The target is a DUF2507 domain-containing protein, with this sequence: MSKNKVDIESLQDISLNAFAYELLREELLSDLIGKELNEILYWAGRNLARKYPLETIEEMIHFFEKAGWGTLSIIEHKRREMHFQLTGPLIIEREKQKRHSSYQLEAGFIAEQIQRQRNVVAESYEEQKKRSDSITFLVKWDVKDIIEV

The starting antibody Fv, with its heavy chain (HC) and light chain (LC) each numbered sequentially, is: VH: QVQLVQSGAEVKKPGSSVKVSCKASGGTLSNYKVSWVRQAPGQGLEWMGGIIPRYDNTNYAQKFQGRVTITADESTSTAYMELSSLRSEDTAVYYCARDSYLRNEESDDYVQAMDIWGQGTTVTVSS VL: QSALTQPASVSASPGQSITISCTGTSSDIGYDDEFSWYQQHPGKAPKLLIFDDSNRPSGVSHRFSGSKSGNTASLTISGLQAEDEADYYCASLDVFNRDVFGTGTKVTVL

Predicted complex (target, then binder):
Amino acid sequence: MSKNKVDIESLQDISLNAFAYELLREELLSDLIGKELNEILYWAGRNLARKYPLETIEEMIHFFEKAGWGTLSIIEHKRREMHFQLTGPLIIEREKQKRHSSYQLEAGFIAEQIQRQRNVVAESYEEQKKRSDSITFLVKWDVKDIIEV
Amino acid sequence: QVQLVQSGAEVKKPGSSVKVSCKASGGTLSNYKVSWVRQAPGQGLEWMGGIIPRYDNTNYAQKFQGRVTITADESTSTAYMELSSLRSEDTAVYYCARDSYLRNEESDDYVQAMDIWGQGTTVTVSS
Amino acid sequence: QSALTQPASVSASPGQSITISCTGTSSDIGYDDEFSWYQQHPGKAPKLLIFDDSNRPSGVSHRFSGSKSGNTASLTISGLQAEDEADYYCASLDVFNRDVFGTGTKVTVL
């Protein structure tokens, strides 16, 4: 069990304005990181997944809701890839305001969770279409690196 | 070559628990998914759950969620399945299987299948 | 119940061919899902016959062949022999990475 994990249940009765979350995620974080934002967020997402390991896709969907990231759903399942869709009112609002938001944190989080759940090497690719009210994550994996001891 | 050897038959009373072991010989379990499958008398195969020991990642069939616990000990190459709150309908043969990515040489692709099975463990729950 | 449906039984005479179907009945078993087939003789553990829809592991007779069309997999046993009398199960993974077995088919050699 990872040290310093946030206890989700202790927070369930506490609400914040969406502005408080968006100020931190869309303004402060972007300003602090700068031009390396996408790479750093992807790596941070993978690291976050290691701190909050999830055993199933249902647990991932639940985590997304509790983290305020949005509603995650599976839209396609293929032999070596899986497609997720992320929707929600904050995603819609960011598109209305024409923000160039990064979802690399979520992409990295999903990649790491799929990697552990399927015992594969996984990468995730964020796809945003202009004037779309959803984000697509294309998760691809490879089984070549399964190591026998 | 890898073999999966399971613990012996068990007779249990309703309300108790059973823990079945599955030991790999001639190899390791750490890089594979180990699945548990049961079969009641005269019935079909029913997947209960599985574990990927490398990540300690478990996935359970919805029917058994809350009653089954699957664990693994990488140092002994042994997986365990524990089923609690036993009822007479839990009388069955319990199998472990190595659930691994197999290479399809025609396509050079890897597909998951249960290629090695244990001999089965009979669990009888009698009132 | 099971997301994979098979006929309960199939019978034929020695030398004939039979085909066992396996159909996904849940949206969680998709168009691109790979199917495997297992043979089980009475009192024995299951044995892998087919994986990746049509591939035979080493040591499995070429009389067993598999195919898939849409969400329906098929196992064909050609040149039926007495030792083929057994139960046959298809299997696949659902979108949540859970293994699902078919309902099982008893093959009887007349």

Every structure and binding outcome here comes from computation, and none from measurement.

The first mutant changes D to M at position 33 of the LC, in CDR-L1, and the modelled interface improves. The aspartate only grazes H77, on a strand of the target, and the methionine makes no lasting contact at all. Elsewhere, LC K68 comes close to the target's R79, an unpromising pairing of positive charges. Shedding a carboxylate with little to do may help, but the contacts do not explain the gain. We keep M33, and this mutant becomes the running best.

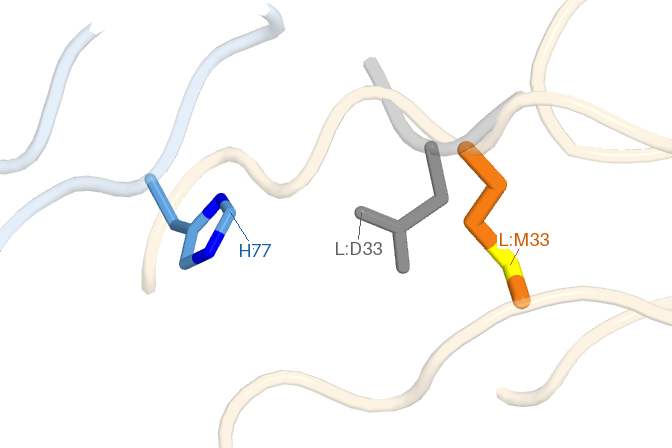
D to M at LC position 33 beside target H77, with the old side chain in gray, the new one in orange and the target's residues in blue. Here and below, any dashes link polar atoms that lie close in one sampled model; the text follows the consensus of the predictions, so the two can differ.

Now take N to T at position 57 of the HC, in CDR-H2. This mutant is far inferior by the score. The asparagine rests against the target's E55 and Q117 and hydrogen bonds to the backbone of E55. Threonine preserves the packing but bonds to the backbone and side chain of the target's R116 instead, while the backbone of HC T58 picks up E55. New hydrogen bonds evidently need not replace an old one, and the longer reach of the asparagine amide may be what suits this spot. N57 stays.

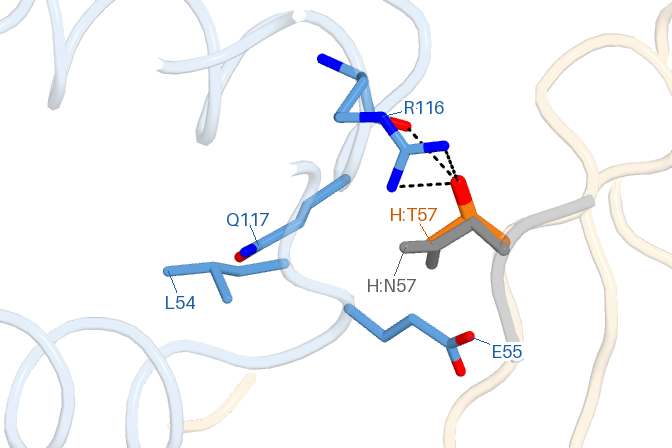
N to T at HC position 57, with target L54, E55, R116 and Q117.

In CDR-L3, F to L at position 96 of the LC is predicted to be very harmful. The phenylalanine lies against the target's I57 and E58, on a helix, and I74, on a strand. With leucine, the antibody no longer finds a reliable placement, so we have no new contacts to read. Both side chains are hydrophobic, which suggests that it takes the size and flat face of the ring to cover this patch. We keep F96.

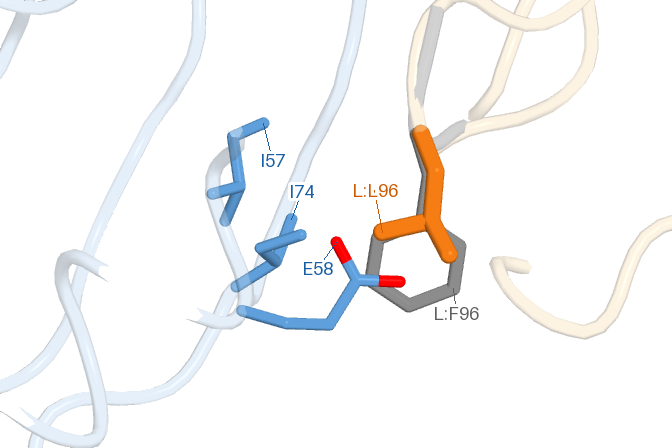
F to L at LC position 96, with the mutant superimposed on the earlier design's pose, beside target I57, E58 and I74.

Moving to CDR-H3, Y to F at position 101 of the HC is predicted to be harmless, ranking about level with the running best. The tyrosine hydrogen bonds to the backbone of the target's R118 and leans on V120 and V143. Phenylalanine, which lacks the hydroxyl, retains only V143. However, HC Q112 now bonds to the backbone of R118 and to both backbone and side chain of N119. Against that, HC Y55 loses its packing on N119, and LC E34 loses its salt bridge to the target's R79. The gains and losses seem to cancel, and the running best is unchanged.

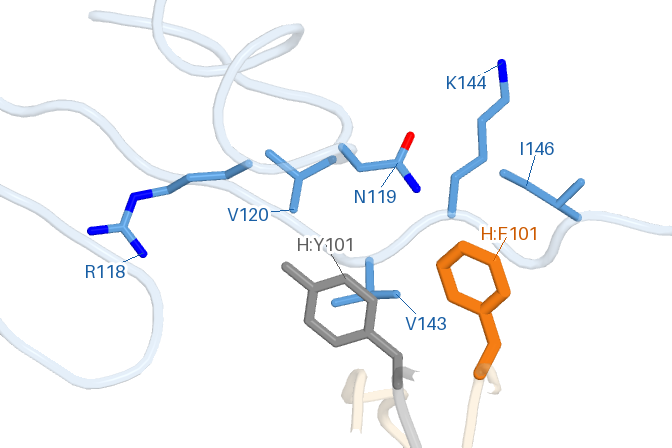
Y to F at HC position 101, with target R118, N119, V120, V143, K144 and I146.

With Y to E at position 31 of the LC, in CDR-L1, the modelled interface deteriorates. The tyrosine packs against the target's H77. The glutamate gives that up and puts a negative charge near the target's E76. It does form a backbone-to-backbone hydrogen bond with H77, but LC D32 loses the same kind of bond. LC M33 settles against the target's H77 and K78, and the backbone of HC Y110 bonds to R80, yet these additions fall short. The likely cost is trading aromatic packing for charge repulsion, and Y31 remains.

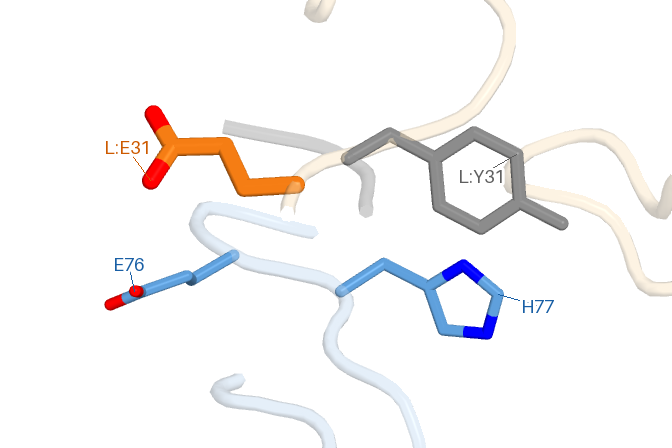
Y to E at LC position 31, with target E76 and H77.

Back in CDR-L3, R to S at position 98 of the LC is expected to hurt badly. The arginine forms a salt bridge with the target's E58, a residue that LC F96 also touches. Serine is short and neutral, and this mutant yields no trustworthy pose. We can infer that the charge pair helps hold the loop against the target's helix, and R98 stays in place.

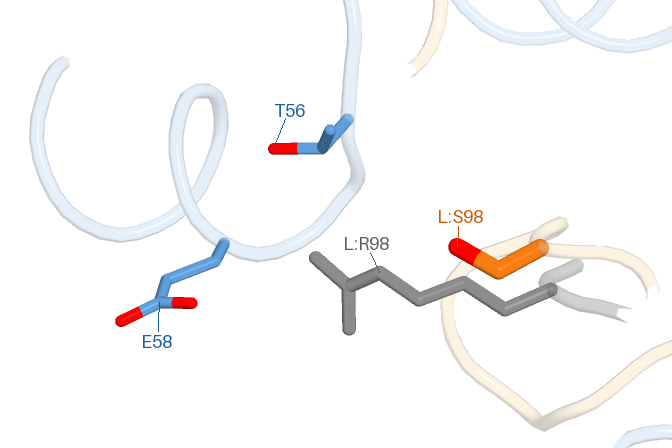
R to S at LC position 98, with target T56 and E58.

For I to S at position 52 of the HC, in CDR-H2, the result is far inferior by the score. Isoleucine packs against N119, in a loop of the target, whereas with serine the complex cannot be placed with confidence. A polar neighbor, then, does not necessarily call for a polar side chain. The isoleucine's bulk probably fills space against the target, and it may support its own loop too. We retain it.

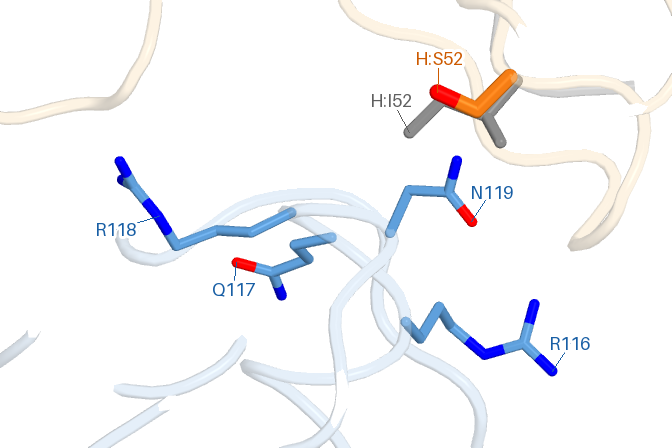
I to S at HC position 52, with target R116, Q117, R118 and N119.

The next mutant combines R to K at position 103 of the HC, G to R at position 30 of the LC, and V to P at position 95 of the LC. Together they are predicted to be helpful. HC position 103, in CDR-H3, has no persistent contact with either side chain. In CDR-L1, G30 only brushes the target's H77, but R30 packs against E76, forms a salt bridge with it, and makes backbone-to-backbone hydrogen bonds with I75 and H77. In CDR-L3, V95 lightly touches the target's I57, I74, H77, M82 and R118, while P95 bonds to H77 through its backbone.

Around these mutations, LC I29 gains packing on the target's E76, HC D109 gains packing on R80, and LC D32 pairs backbones with R79, although LC E34 loses its salt bridge to R79. A closer fit along the target's strand is a plausible explanation, but we cannot credit any one mutation. All three go into the new running best.

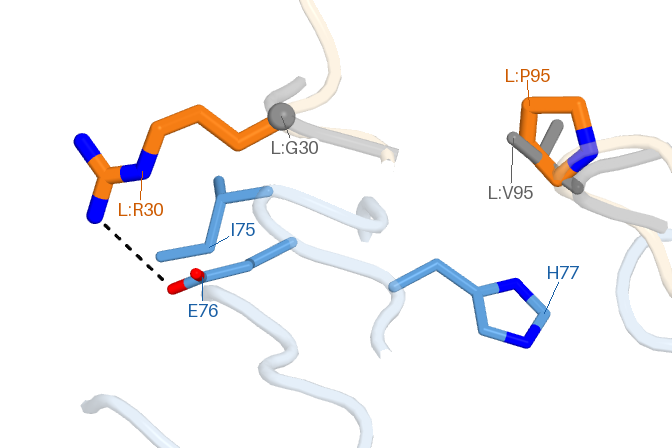
V to P at LC position 95 and G to R at LC position 30, with target I75, E76 and H77.

On this background we return to Y to F at position 101 of the HC, and now it is superior by the score. Again the bond to the backbone of the target's R118 and the packing on V120 disappear, but this time the ring lies against I146 as well as V143. HC Q112 bonds to the backbones of R118 and N119, and the backbone of HC T58 bonds to the target's E55, while HC Y55 loses its packing on N119.

Why the difference? Perhaps it is the added hydrophobic contact, or the fact that LC E34 no longer has a salt bridge to lose. Either way, a mutation's value depends on the design around it. F101 joins the running best.

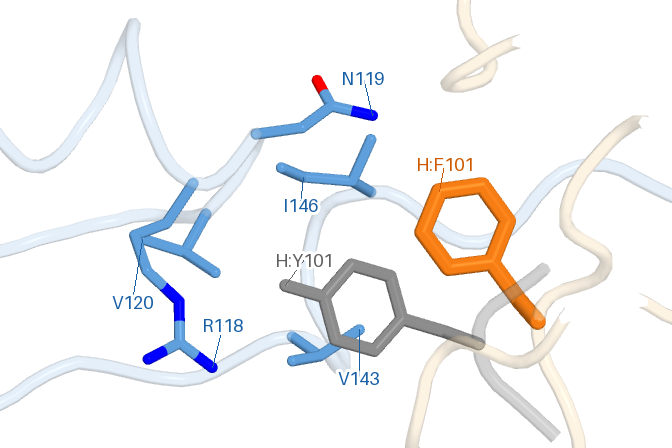
Y to F at HC position 101, with target R118, N119, V120, V143 and I146.

We also revisit N to T at position 57 of the HC, which is predicted to be harmful here. By now the asparagine bonds to the target's R116 as well as to the backbone of E55. Threonine keeps the R116 bond and the packing on E55 and Q117, but loses the bond to E55's backbone. That loss is common to both backgrounds, making it the likeliest cause. N57 is retained.

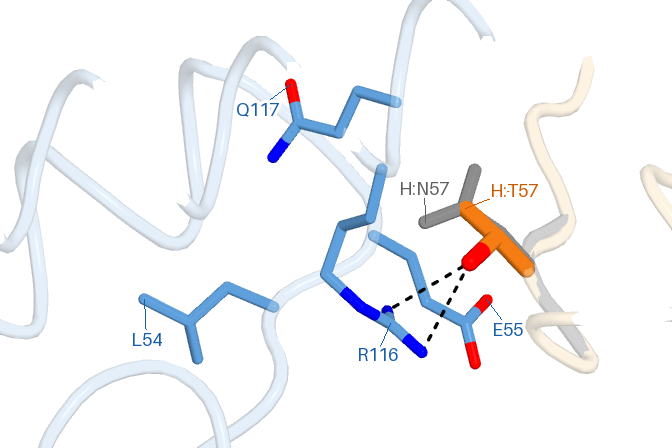
N to T at HC position 57, with target L54, E55, R116 and Q117.

When we change E to P at position 34 of the LC, in CDR-L1, the modelled interface deteriorates sharply. The glutamate has only a glancing contact with the target's R79 at this stage, yet the proline mutant has no dependable pose. So small a contact hardly explains it. Proline restricts the backbone and removes its amide hydrogen, which could disturb the stretch that meets the target's strand. We stay with E34.

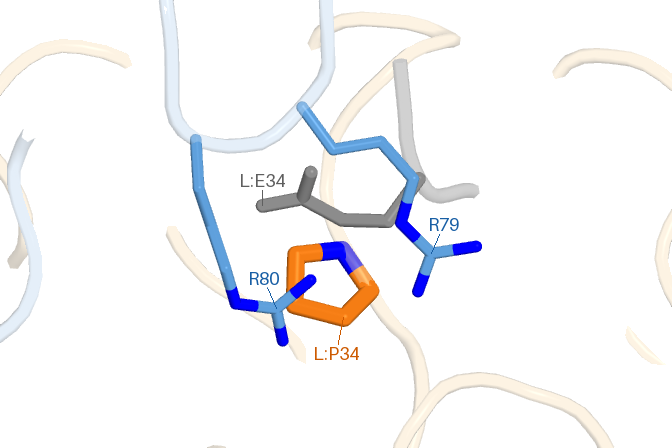
E to P at LC position 34, with target R79 and R80.

Over in CDR-L2, P to V at position 57 of the LC is inferior by the score. Neither residue holds a contact with the target, so the interface offers no explanation. The proline may help set the antibody's own local shape, and we keep it.

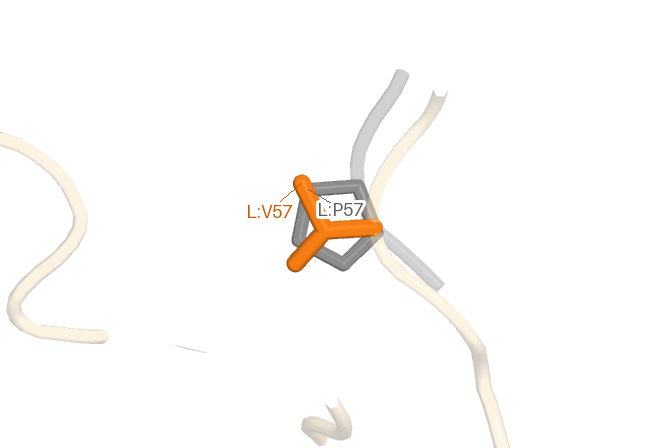
P to V at LC position 57, with no target residue near enough to be drawn.

Changing Q to E at position 112 of the HC, in CDR-H3, is expected to hurt. The glutamine hydrogen bonds to the backbones of the target's R118 and N119 and packs against V143. Glutamate hardly reaches R118 and N119, and HC Y110 also loses its packing on the target's I147. The two side chains are almost the same shape, but an amide can donate hydrogen bonds to backbone carbonyls and a carboxylate cannot. That is probably the difference, and Q112 stays.

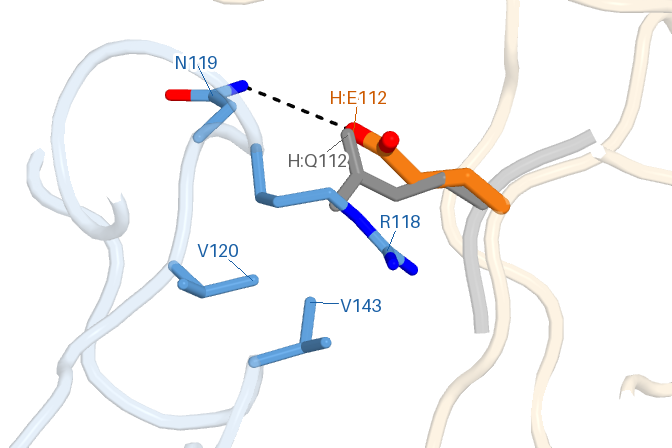
Q to E at HC position 112, with target R118, N119, V120 and V143.

In CDR-H2, Y to R at position 55 of the HC is predicted to be harmful. Both residues pack on the target's R116 and bond to it through their backbone. Arginine even adds a hydrogen bond to the target's N119, and the backbone of HC D56 gains one to R116, so the contacts alone do not account for the decline. One possibility is that a ring is a better neighbor for R116 than another positive charge. The running best keeps Y55.

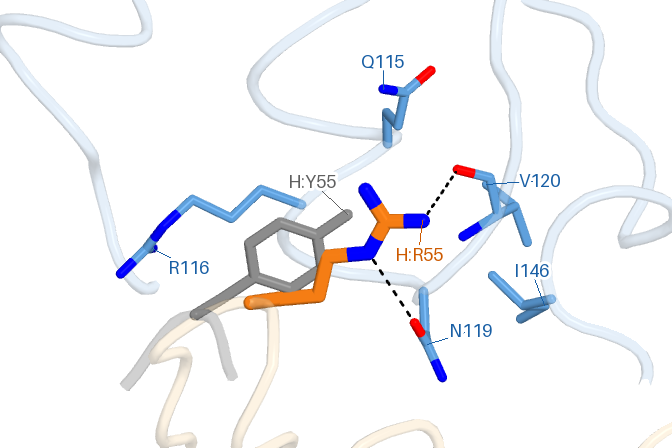
Y to R at HC position 55, with target Q115, R116, N119, V120 and I146.

Now combine I to V at position 52 of the HC, N to T at position 57 of the HC, and E to P at position 34 of the LC. This mutant is far inferior by the score. V52 still packs on the target's N119, T57 again lacks the bond to the backbone of E55, and P34, like the glutamate, just skims R79. In CDR-H3, HC F101 loses the target's I146 and HC Q112 loses its bonds to R118 and N119. The threonine and proline are each unfavorable alone, so we cannot tell what the valine contributes. None of these mutations is kept.

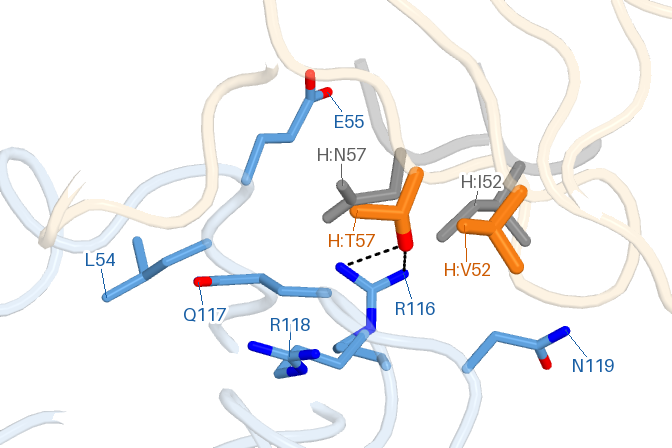
N to T at HC position 57 and I to V at HC position 52, with target L54, E55, R116, Q117, R118 and N119.

The overall best therefore carries R30, M33 and P95 on the LC, and F101 and K103 on the HC. It is far superior to the starting design by the score, and its interface is predicted with moderate confidence.

Here is its sequence: VH: QVQLVQSGAEVKKPGSSVKVSCKASGGTLSNYKVSWVRQAPGQGLEWMGGIIPRYDNTNYAQKFQGRVTITADESTSTAYMELSSLRSEDTAVYYCARDSFLKNEESDDYVQAMDIWGQGTTVTVSS VL: QSALTQPASVSASPGQSITISCTGTSSDIRYDMEFSWYQQHPGKAPKLLIFDDSNRPSGVSHRFSGSKSGNTASLTISGLQAEDEADYYCASLDPFNRDVFGTGTKVTVL

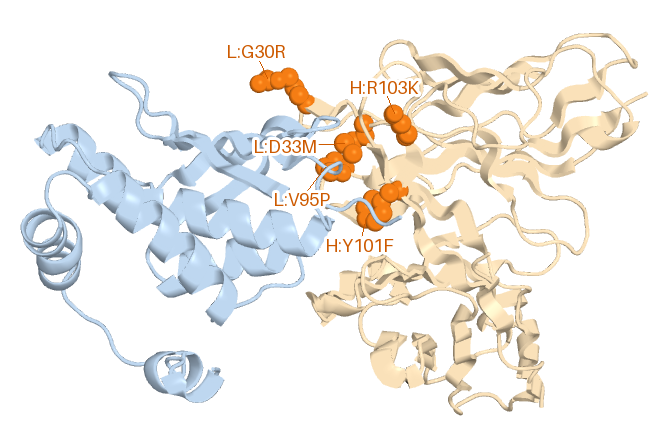
The whole final complex, with the target in pale blue, the antibody in pale orange and the side chains that differ from the start as orange spheres.

So what does this target want? Around its I57, E58 and I74, the predictions favor an aromatic ring at LC 96 and a long positive side chain at LC 98. Along its strand from I75 to H77, they favor backbone pairing with CDR-L1 and an aromatic residue at LC 31. Arginine at LC 30, facing E76, and proline at LC 95 fit this picture, though they are only tested as part of a group. Methionine is preferred to aspartate at LC 33, and in the final model it rests on the target's H77 and K78.

On the HC, the predictions favor hydrophobic bulk at 52 against the target's N119, tyrosine at 55 against R116, and asparagine at 57 to reach the backbone of E55. They also favor a neutral amide at HC 112 for the backbones of R118 and N119 and, in the later background, phenylalanine at HC 101 against V143 and I146. The final model additionally pairs HC D108, HC D109 and LC D52 with the target's basic K144, R79 and R80, although no mutant tests those positions.

The predictions argue against shrinking LC F96, LC R98 or HC I52, placing like charges beside the target's E76 or R116, and turning the amide at HC 112 into an acid. They also discourage adding a proline at LC 34 or replacing the one at LC 57, even though those positions make little or no contact with the target.